# Fitting a nanobody to a nucleotidyl transferase domain

The starting design is a 119-residue nanobody that sets all three CDR loops against its target, a polymerase nucleotidyl transferase domain-containing protein from unclassified Planctomycetota. Every structure and outcome here is a model's prediction, untested by experiment.

Target sequence: MRELHAWAAELRKRRPEVQKVGLFGSYATDTYGPRSDADLLIILRASDKPFRDRIPEFLPAGLSVPCDVFPYTTDEIESLQRDGSPWIKHILKEVLWL

Starting design: QVQLQESGGGLVQAGGSLRLSCAASGTIIGFSAMGWYRQAPGKQREWVAGITRGGRAFYADFVKGRFTISRDNAKNTVFLQMNSLKPEDTAVYYCNRAFPGGVDEGEPWGKGTQVTVSS

Modelled complex:
């Protein structure tokens, strides 16, 4: 947990487009095991890349746990919420902001 | 480029069970989280379930505990165990990335696997 907080703080400092970084999934619900991945929600103010091309820019390196990253823009989050997406609804219900 | 191959569909009577499989190959970055979708004739494709790389599962409300999504990361395979099947579950089932609205424009779909539930 402490290394994720430190990584998130450094990411926001290094990348001004990053608005928020959150943790969800097994780490957020305290159901993780030794081999669990950290699921990271990254909120960007904007991006000029499709979703898949953002992922390599935000994958953590050198952390003690494997990470999965989900870098959405604020507009994309708002659109998914307006459309009633169960996926984003569930994620936002459990997310822990770092 | 990602290749997707769905299998495990068939004809079952209402109340029956099926286990669907999805083999994914190609770039891992685009498939860290996976999901199942379905499309009945004359309807739009709808999201059924999703699972993160770490195994956190999410379900559409209509599933109501009847389906279970799982994955085997060593085989890059995703499963959908479907129990208590109803005629309204009849559709072609597809796998793809788990992010409703997160499937990038132009991402290919597989051929799907037909599930038919008779009364």
């Amino acid at each position: 947990m402490r290394e994720l907080h430190a990584w998130a703080a450094e990411l926001r400092k290094r990348r001004p487009e990053v608005q928020k970084v959150g943790l969800f999934g097994s780490y957020a619900t305290d159901t993780y095991g030794p081999r669990s991945d950290a699921d990271l929600l990254i909120i960007l103010r904007a991006s000029d890349k499709p979703f898949r091309d953002r992922i390599p820019e935000f994958l953590p390196a050198g952390l003690s746990v494997p990470c999965d990253v989900f870098p959405y823009t604020t507009d994309e989050i708002e659109s998914l919420q307006r459309d009633g997406s169960p996926w984003i609804k569930h994620i936002l219900k459990e997310v822990l902001w770092l | 480029q990602v290749q997707l191959q769905e299998s495990g569909g068939g004809l079952v009577q209402a109340g029956g069970s099926l286990r669907l499989s999805c083999a994914a190959s190609g770039t891992i970055i685009g498939f860290s989280a996976m999901g199942w979708y379905r499309q009945a004739p004359g309807k739009q494709r709808e999201w059924v379930a999703g699972i993160t790389r770490g195994g956190r599962a999410f379900y559409a409300d209509f599933v109501k505990g009847r389906f279970t999504i799982s994955r085997d990361n060593a085989k890059n395979t995703v499963f959908l165990q479907m129990n208590s099947l109803k005629p309204e579950d009849t559709a072609v089932y597809y796998c793809n990335r788990a992010f409703p609205g997160g499937v990038d424009e132009g991402e290919p779909w597989g051929k799907g696997t037909q599930v038919t539930v008779s009364s």

Numbering is sequential along each chain, and residues belong to the binder unless marked as the target's. In CDR3, Phe99 rests against target Phe51, Phe70 and Trp87, while Asp104 and Glu107 meet target Arg52. In CDR2, Arg53 and Arg56 pair with target Asp37 and Glu94, respectively, and Phe58 lies along the target helix carrying Trp87, His90 and Ile91. CDR1 contributes the small Ser32 and Ala33. This design is the first baseline.

## CDR3 and the target's aromatic patch

Problem 1. What do the CDR3 substitutions Phe99Pro/Glu107Asp do?

Solution. The variant ranks better and becomes the baseline. Although smaller than phenylalanine, Pro99 reaches the same three target rings. Asp107 keeps the salt bridge to target Arg52 and also packs against it. Nearby, Asp104 gains a salt bridge to that arginine, and the Pro100 backbone gains a hydrogen bond to target Tyr72. Proline may stiffen the loop in a useful shape, but neither substitution is tested alone.

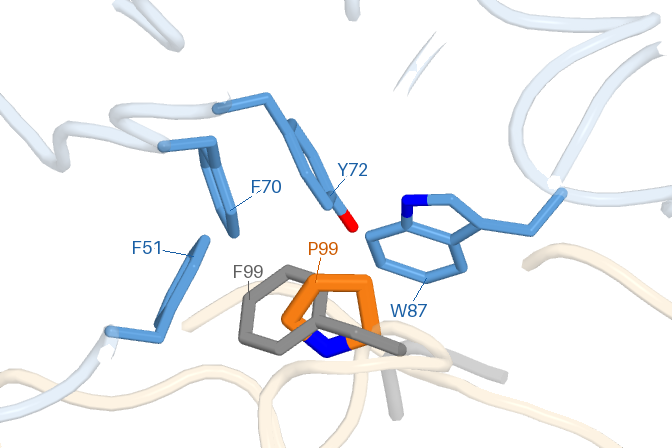
Phe99Pro beside target Phe51, Phe70, Tyr72 and Trp87, with the old side chain gray, the new one orange and target residues blue. Dashes in these pictures mark polar contacts in a single prediction; only those that persist from model to model count as bonds in the text.

Problem 2. How does Phe31Val/Pro99Asn, in CDR1 and CDR3, compare?

Solution. It ranks far worse and is dropped. The variant cannot be placed reliably on the target. Phe31 has no lasting contact in the baseline, so the likelier cause is putting polar asparagine where Pro99 meets the aromatic patch.

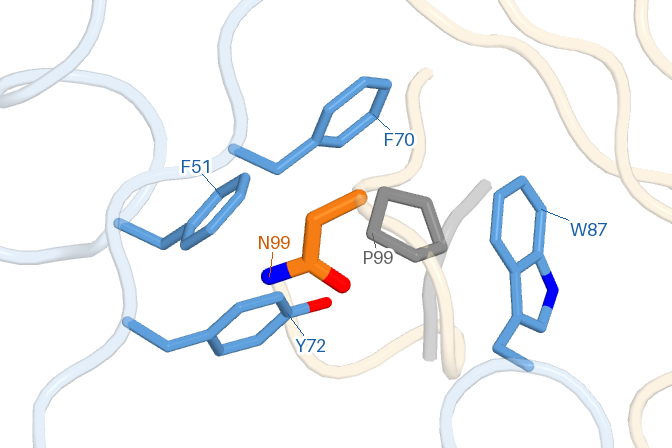
Pro99Asn with target Phe51, Phe70, Tyr72 and Trp87.

## CDR2 and its surroundings

Problem 3. What follows from Thr52Val/Arg56Tyr/Phe58Ile, all in CDR2?

Solution. Predicted affinity rises, and all three substitutions are carried forward. Val52 sits against target Asp39, as threonine does. Tyr56 exchanges arginine's salt bridge for hydrogen bonds to target His90 and Glu94, and its packing extends from target Gly25 to Ser26 and Glu94. A ring tipped with a hydroxyl plausibly suits this partly polar surface. Ile58 gives up target Phe24 but keeps the helix contacts. This round cannot divide the credit.

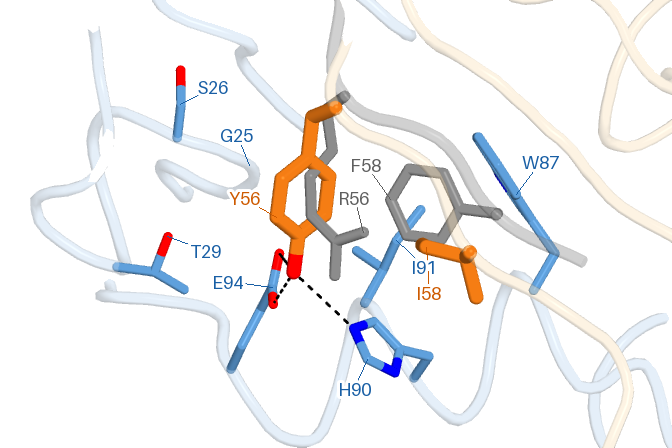
Arg56Tyr/Phe58Ile near target Gly25, Ser26, Trp87, His90, Ile91 and Glu94.

Problem 4. Ile51Leu/Gly54Asn/Pro99Ala alters CDR2 and CDR3. What is expected?

Solution. The predicted loss is large, so the baseline stands. No dependable binding arrangement emerges. In the baseline, Ile51 has no regular target partner, Gly54 skims the target loop from Arg35 to Asp37, and Pro99 touches target Trp87. Removing both glycine's backbone freedom and proline's rigidity may reshape the loops.

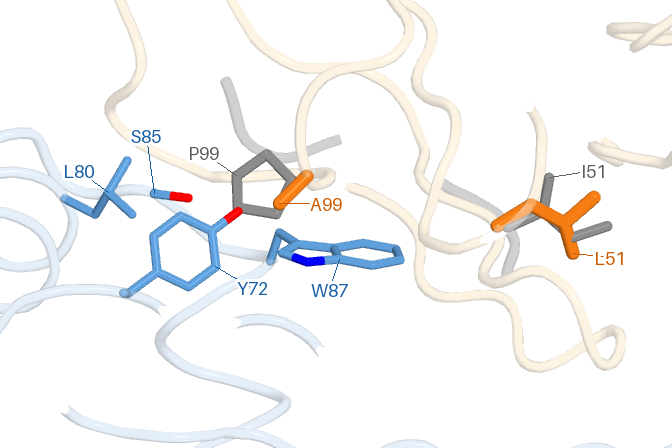
Pro99Ala/Ile51Leu, with the variant laid onto the earlier pose, near target Tyr72, Leu80, Ser85 and Trp87.

Problem 5. Where does Gly50Met/Arg53Asn, within CDR2, rank?

Solution. It ranks worse and is not kept. Met50 turns a marginal contact with target Trp87 into packing, and Ser32 gains contacts with target Val69 and Phe70. However, Arg53's salt bridges to target Asp37 and Asp68 give way to a neutral amide that hydrogen-bonds and packs with only the latter, and Val52 leaves target Asp39. Losing positive charge beside these acids probably outweighs the added packing.

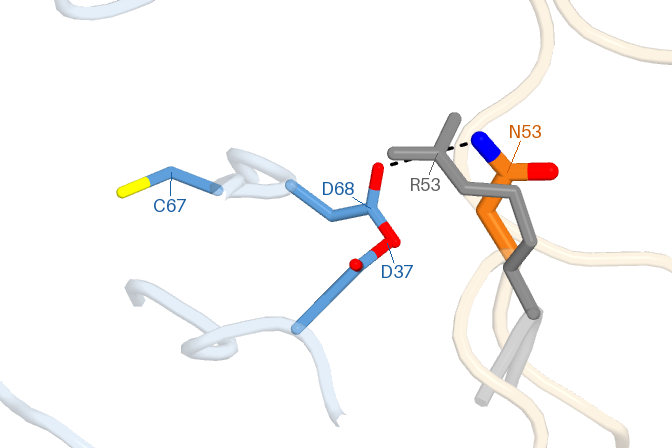
Arg53Asn beside target Asp37, Cys67 and Asp68.

## CDR1 and the flanks of CDR3

Problem 6. What does adding a hydroxyl in CDR1, through Ala33Ser, do?

Solution. It is predicted to impair binding, and alanine stays. Ala33 nestles against target Phe70 and Trp87, whereas serine holds no consistent contact. A nonpolar methyl seems to suit these rings better than a small polar group.

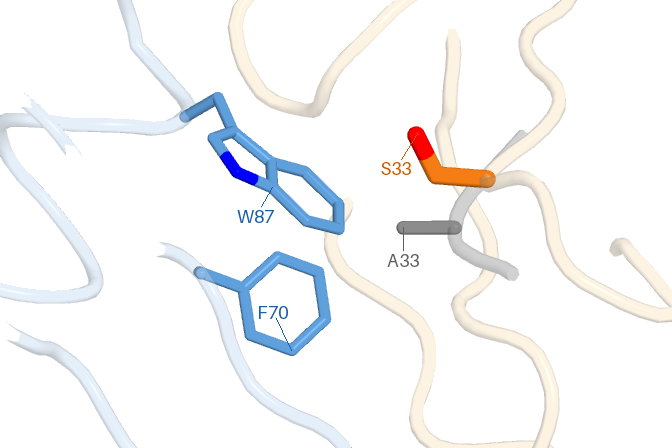
Ala33Ser beside target Phe70 and Trp87.

Problem 7. How does CDR3 respond to Ala98Gly/Asp107Asn?

Solution. A large predicted gain makes this the new baseline. Ala98's faint contact with target Trp87 and Asp107's salt bridge to target Arg52 both disappear, with no direct replacement. Elsewhere, packing appears between Ser32 and target Phe70, Arg53 and target Asp68, and Asp104 and target Arg52, while Ala33 eases off target Phe70 and Asp104 off target Pro50. These exchanges do not clearly explain so large a gain, though the loop may settle more comfortably.

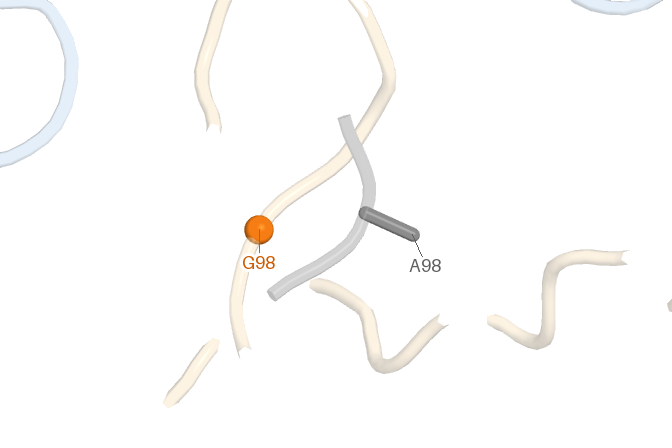
Ala98Gly, with the old binder laid onto the new pose and no target residue close enough to draw.

Problem 8. What is the effect of Phe31Leu/Arg97Lys/Gly101Leu, spanning CDR1 and CDR3?

Solution. The variant is expected to be a much weaker binder and is discarded. In the baseline, Phe31 leans on target Arg52, Arg97 lies near that same positive charge, and Gly101 grazes target Phe51, Tyr72 and Leu80. None of the replacements keeps a stable contact, and Ser32, Val52 and Asp104 also lose packing, suggesting a disturbance across all three loops.

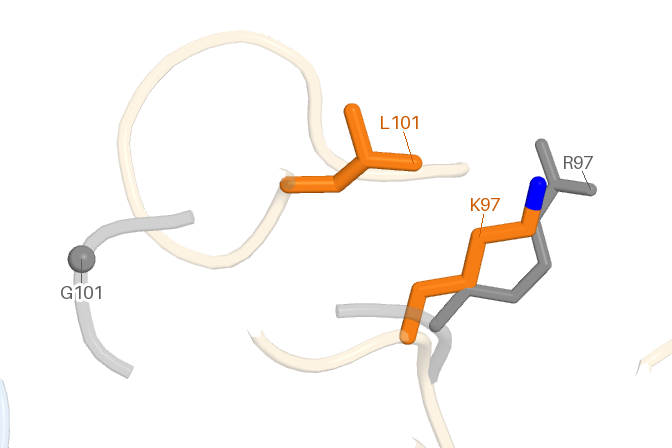
Gly101Leu/Arg97Lys, with the old binder laid onto the new pose and no target residue near enough to show.

Problem 9. How does Ser32Thr/Gly102Arg/Asp104Glu, in the same two loops, fare?

Solution. Predicted affinity falls sharply, leaving the baseline unchanged. Thr32 loses serine's contact with target Phe70, and Glu104 keeps the salt bridge to target Arg52 but not the packing. Where Gly102 brushes target Phe51 and Tyr72, arginine hydrogen-bonds to target Ser79 and touches target Leu80. CDR2 contacts shift too, with Ile58 leaving target Ile91. New contacts apparently need not compensate for an altered fit.

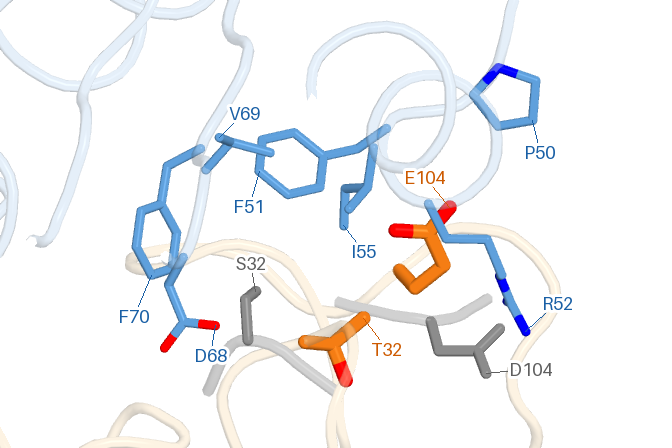
Ser32Thr/Asp104Glu near target Phe51, Arg52, Asp68 and Phe70.

Problem 10. What happens with Ala33Thr alone in CDR1?

Solution. It is predicted to improve binding and joins the baseline. Alanine by now only brushes target Phe70 and Trp87. Threonine does likewise and just reaches target Asp68, while Ser32 and Arg53 lose some packing, so contacts explain little. Unlike serine, threonine carries a methyl beside its hydroxyl, which may preserve a nonpolar face toward the rings.

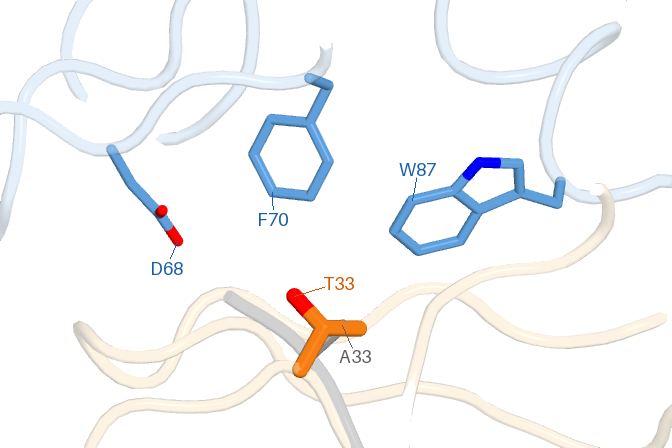
Ala33Thr beside target Asp68, Phe70 and Trp87.

## The target's acidic patch and neighboring helix

Problem 11. What results from Thr33Pro/Arg53Lys/Tyr59Phe, in CDR1 and CDR2?

Solution. The design ranks far worse and is set aside. Pro33 packs more fully against target Phe70, but Pro99 loses target Phe70 and Trp87. Lys53 retains the salt bridge to target Asp37 and touches target Asp68, yet lacks arginine's hydrogen bond to the target Cys67 backbone. Position 59 remains at the fringe of target Pro86. Both the lost aromatic packing and the missing hydrogen bond could contribute.

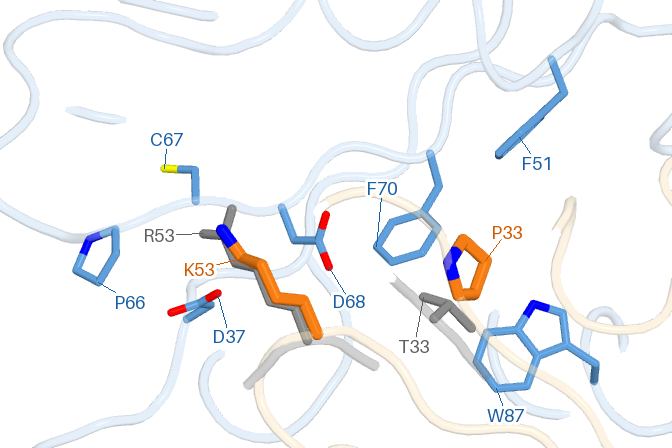
Arg53Lys/Thr33Pro near target Asp37, Cys67, Asp68, Phe70 and Trp87.

Problem 12. Val52Leu/Ile58Phe/Pro99Phe enlarges nonpolar side chains in CDR2 and CDR3. What follows?

Solution. There is a large predicted loss, and nothing is retained. In the baseline, Val52 meets target Phe70, Ile58 the helix and Pro99 the aromatic patch. Extra bulk may crowd these sites, but the variant has no trustworthy docked structure to confirm it.

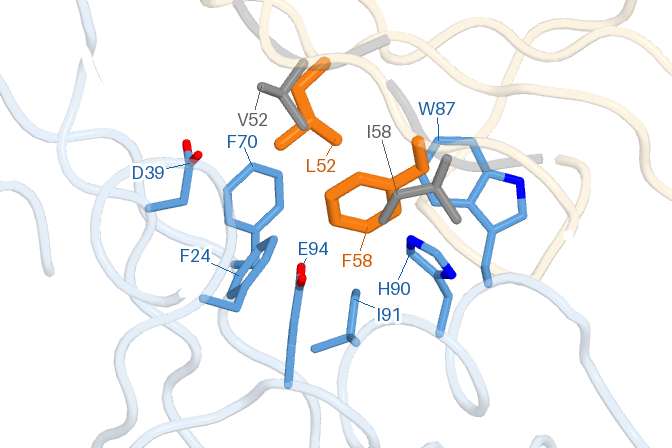
Ile58Phe/Val52Leu near target Phe24, Asp39, Phe70, Trp87, His90 and Ile91.

Problem 13. How does Val52Asp/Gly106Asn, again in CDR2 and CDR3, compare?

Solution. It is predicted to impair binding severely, so the baseline holds. Asp52 gives up valine's contact with target Phe70 and brings a negative charge close to target Asp39. Position 106 has no persistent contact before or after, making repulsion and lost packing at 52 the likelier explanation.

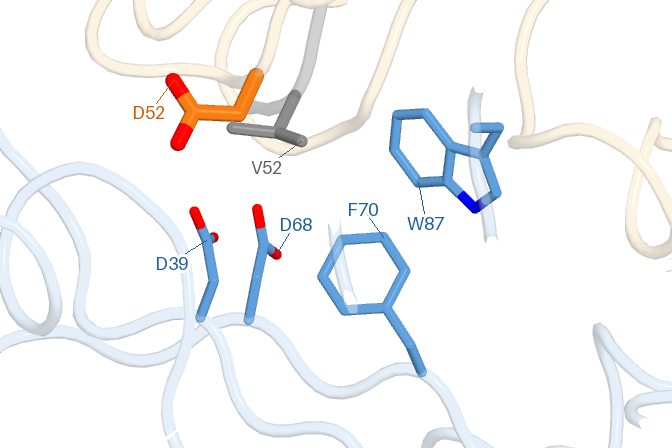
Val52Asp among target Asp39, Asp68, Phe70 and Trp87.

Problem 14. What does Ile58Phe, restoring a starting CDR2 residue, do by itself?

Solution. Predicted affinity falls steeply, and isoleucine stays. Phenylalanine keeps target Trp87, His90 and Ile91 and adds target Phe24, but neighboring Tyr56 loses its hydrogen bond to target His90. The larger ring may interfere with the tyrosine's fit, so its cost could depend on that neighbor.

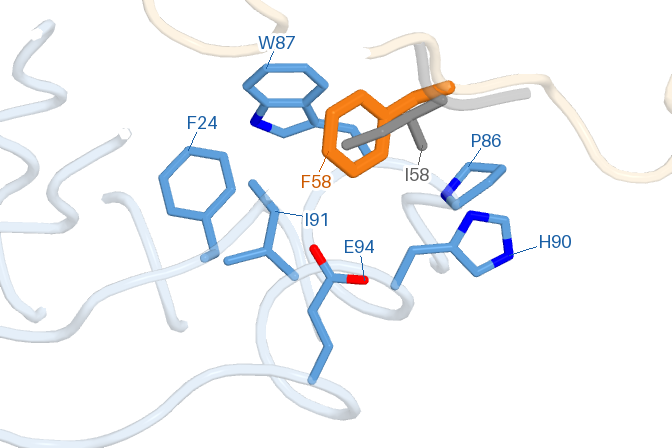
Ile58Phe beside target Phe24, Trp87, His90 and Ile91.

Problem 15. Where does Thr33Arg/Gly106Thr, in CDR1 and CDR3, rank?

Solution. It ranks far worse and is not adopted. Arg33 replaces threonine's light contacts with packing against target Phe70, and the previously unengaged position 106 hydrogen-bonds to target Arg52. These contacts do not account for the loss. Fitting a long, charged side chain beside the aromatic patch may be costly.

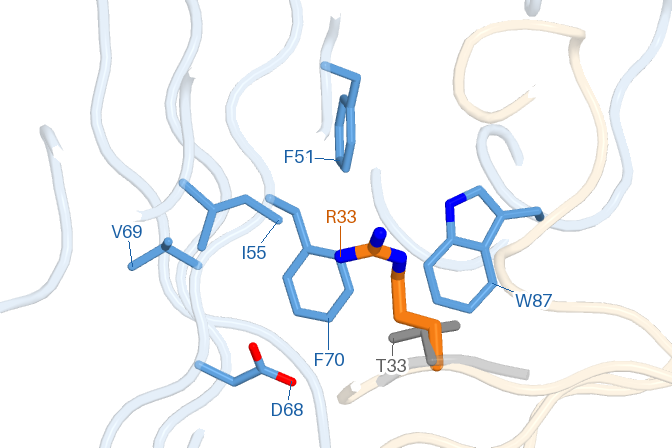
Thr33Arg near target Phe51, Asp68, Phe70 and Trp87.

Problem 16. What is predicted for Tyr56Gly/Gly101Ala, in CDR2 and CDR3?

Solution. A much weaker binder is expected, and the baseline is kept. The variant's placement is uncertain. Gly56 lacks the ring that covers target Gly25 and Ser26 and the hydroxyl available to target His90 and Glu94. That is a plausible cause, although Ala101 also adds bulk where glycine passes close to the target.

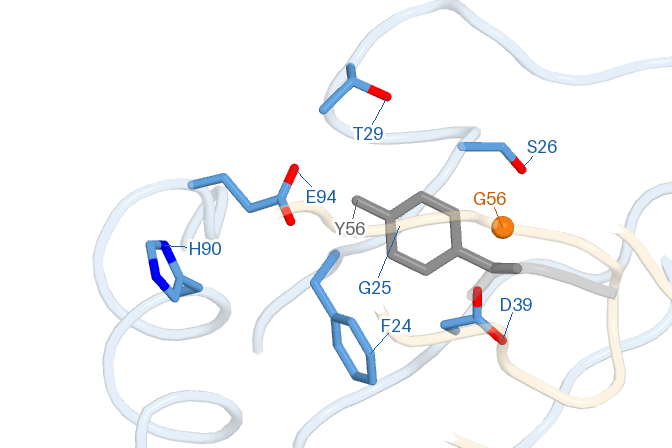
Tyr56Gly near target Gly25, Ser26, His90 and Glu94.

## The whole interface

The best design comes from round 10 and ranks far better than the start, with a confidently predicted interface. It carries Ala33Thr/Thr52Val/Arg56Tyr/Phe58Ile/Ala98Gly/Phe99Pro/Glu107Asn.

Final design: QVQLQESGGGLVQAGGSLRLSCAASGTIIGFSTMGWYRQAPGKQREWVAGIVRGGYAIYADFVKGRFTISRDNAKNTVFLQMNSLKPEDTAVYYCNRGPPGGVDEGNPWGKGTQVTVSS

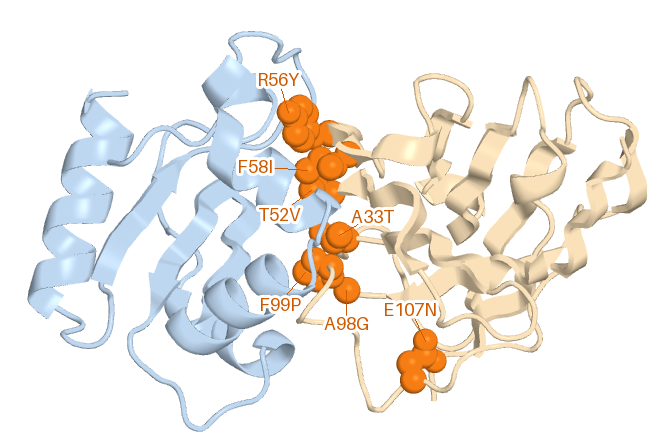
The final complex, with the target pale blue, the binder pale orange and side chains that differ from the start as orange spheres.

The predictions favor compact nonpolar residues against the target's rings: Pro99 on target Phe51, Phe70 and Trp87, Val52 on target Phe70, and Ile58 along the helix. Pro100 and framework Trp47 add cover for target Trp87. At position 33, threonine is preferred to alanine, and alanine to serine.

Around this core they favor matched polar groups. Arg53 pairs with target Asp37, Asp104 with target Arg52 and framework Asp61 with target Lys89, while Tyr56 combines packing with hydrogen bonds to target His90 and Glu94. Gly98 and Asn107 are favored together without gripping the target themselves.

The clearest things to avoid are serine at 33 and, alongside Tyr56, phenylalanine at 58. Combined substitutions also argue, less directly, against an acid at 52, proline or arginine at 33, and replacing Arg53, Tyr56, Pro99 or Gly101. Overall, the predictions favor side chains that preserve their neighbors' fit over those that simply add contacts.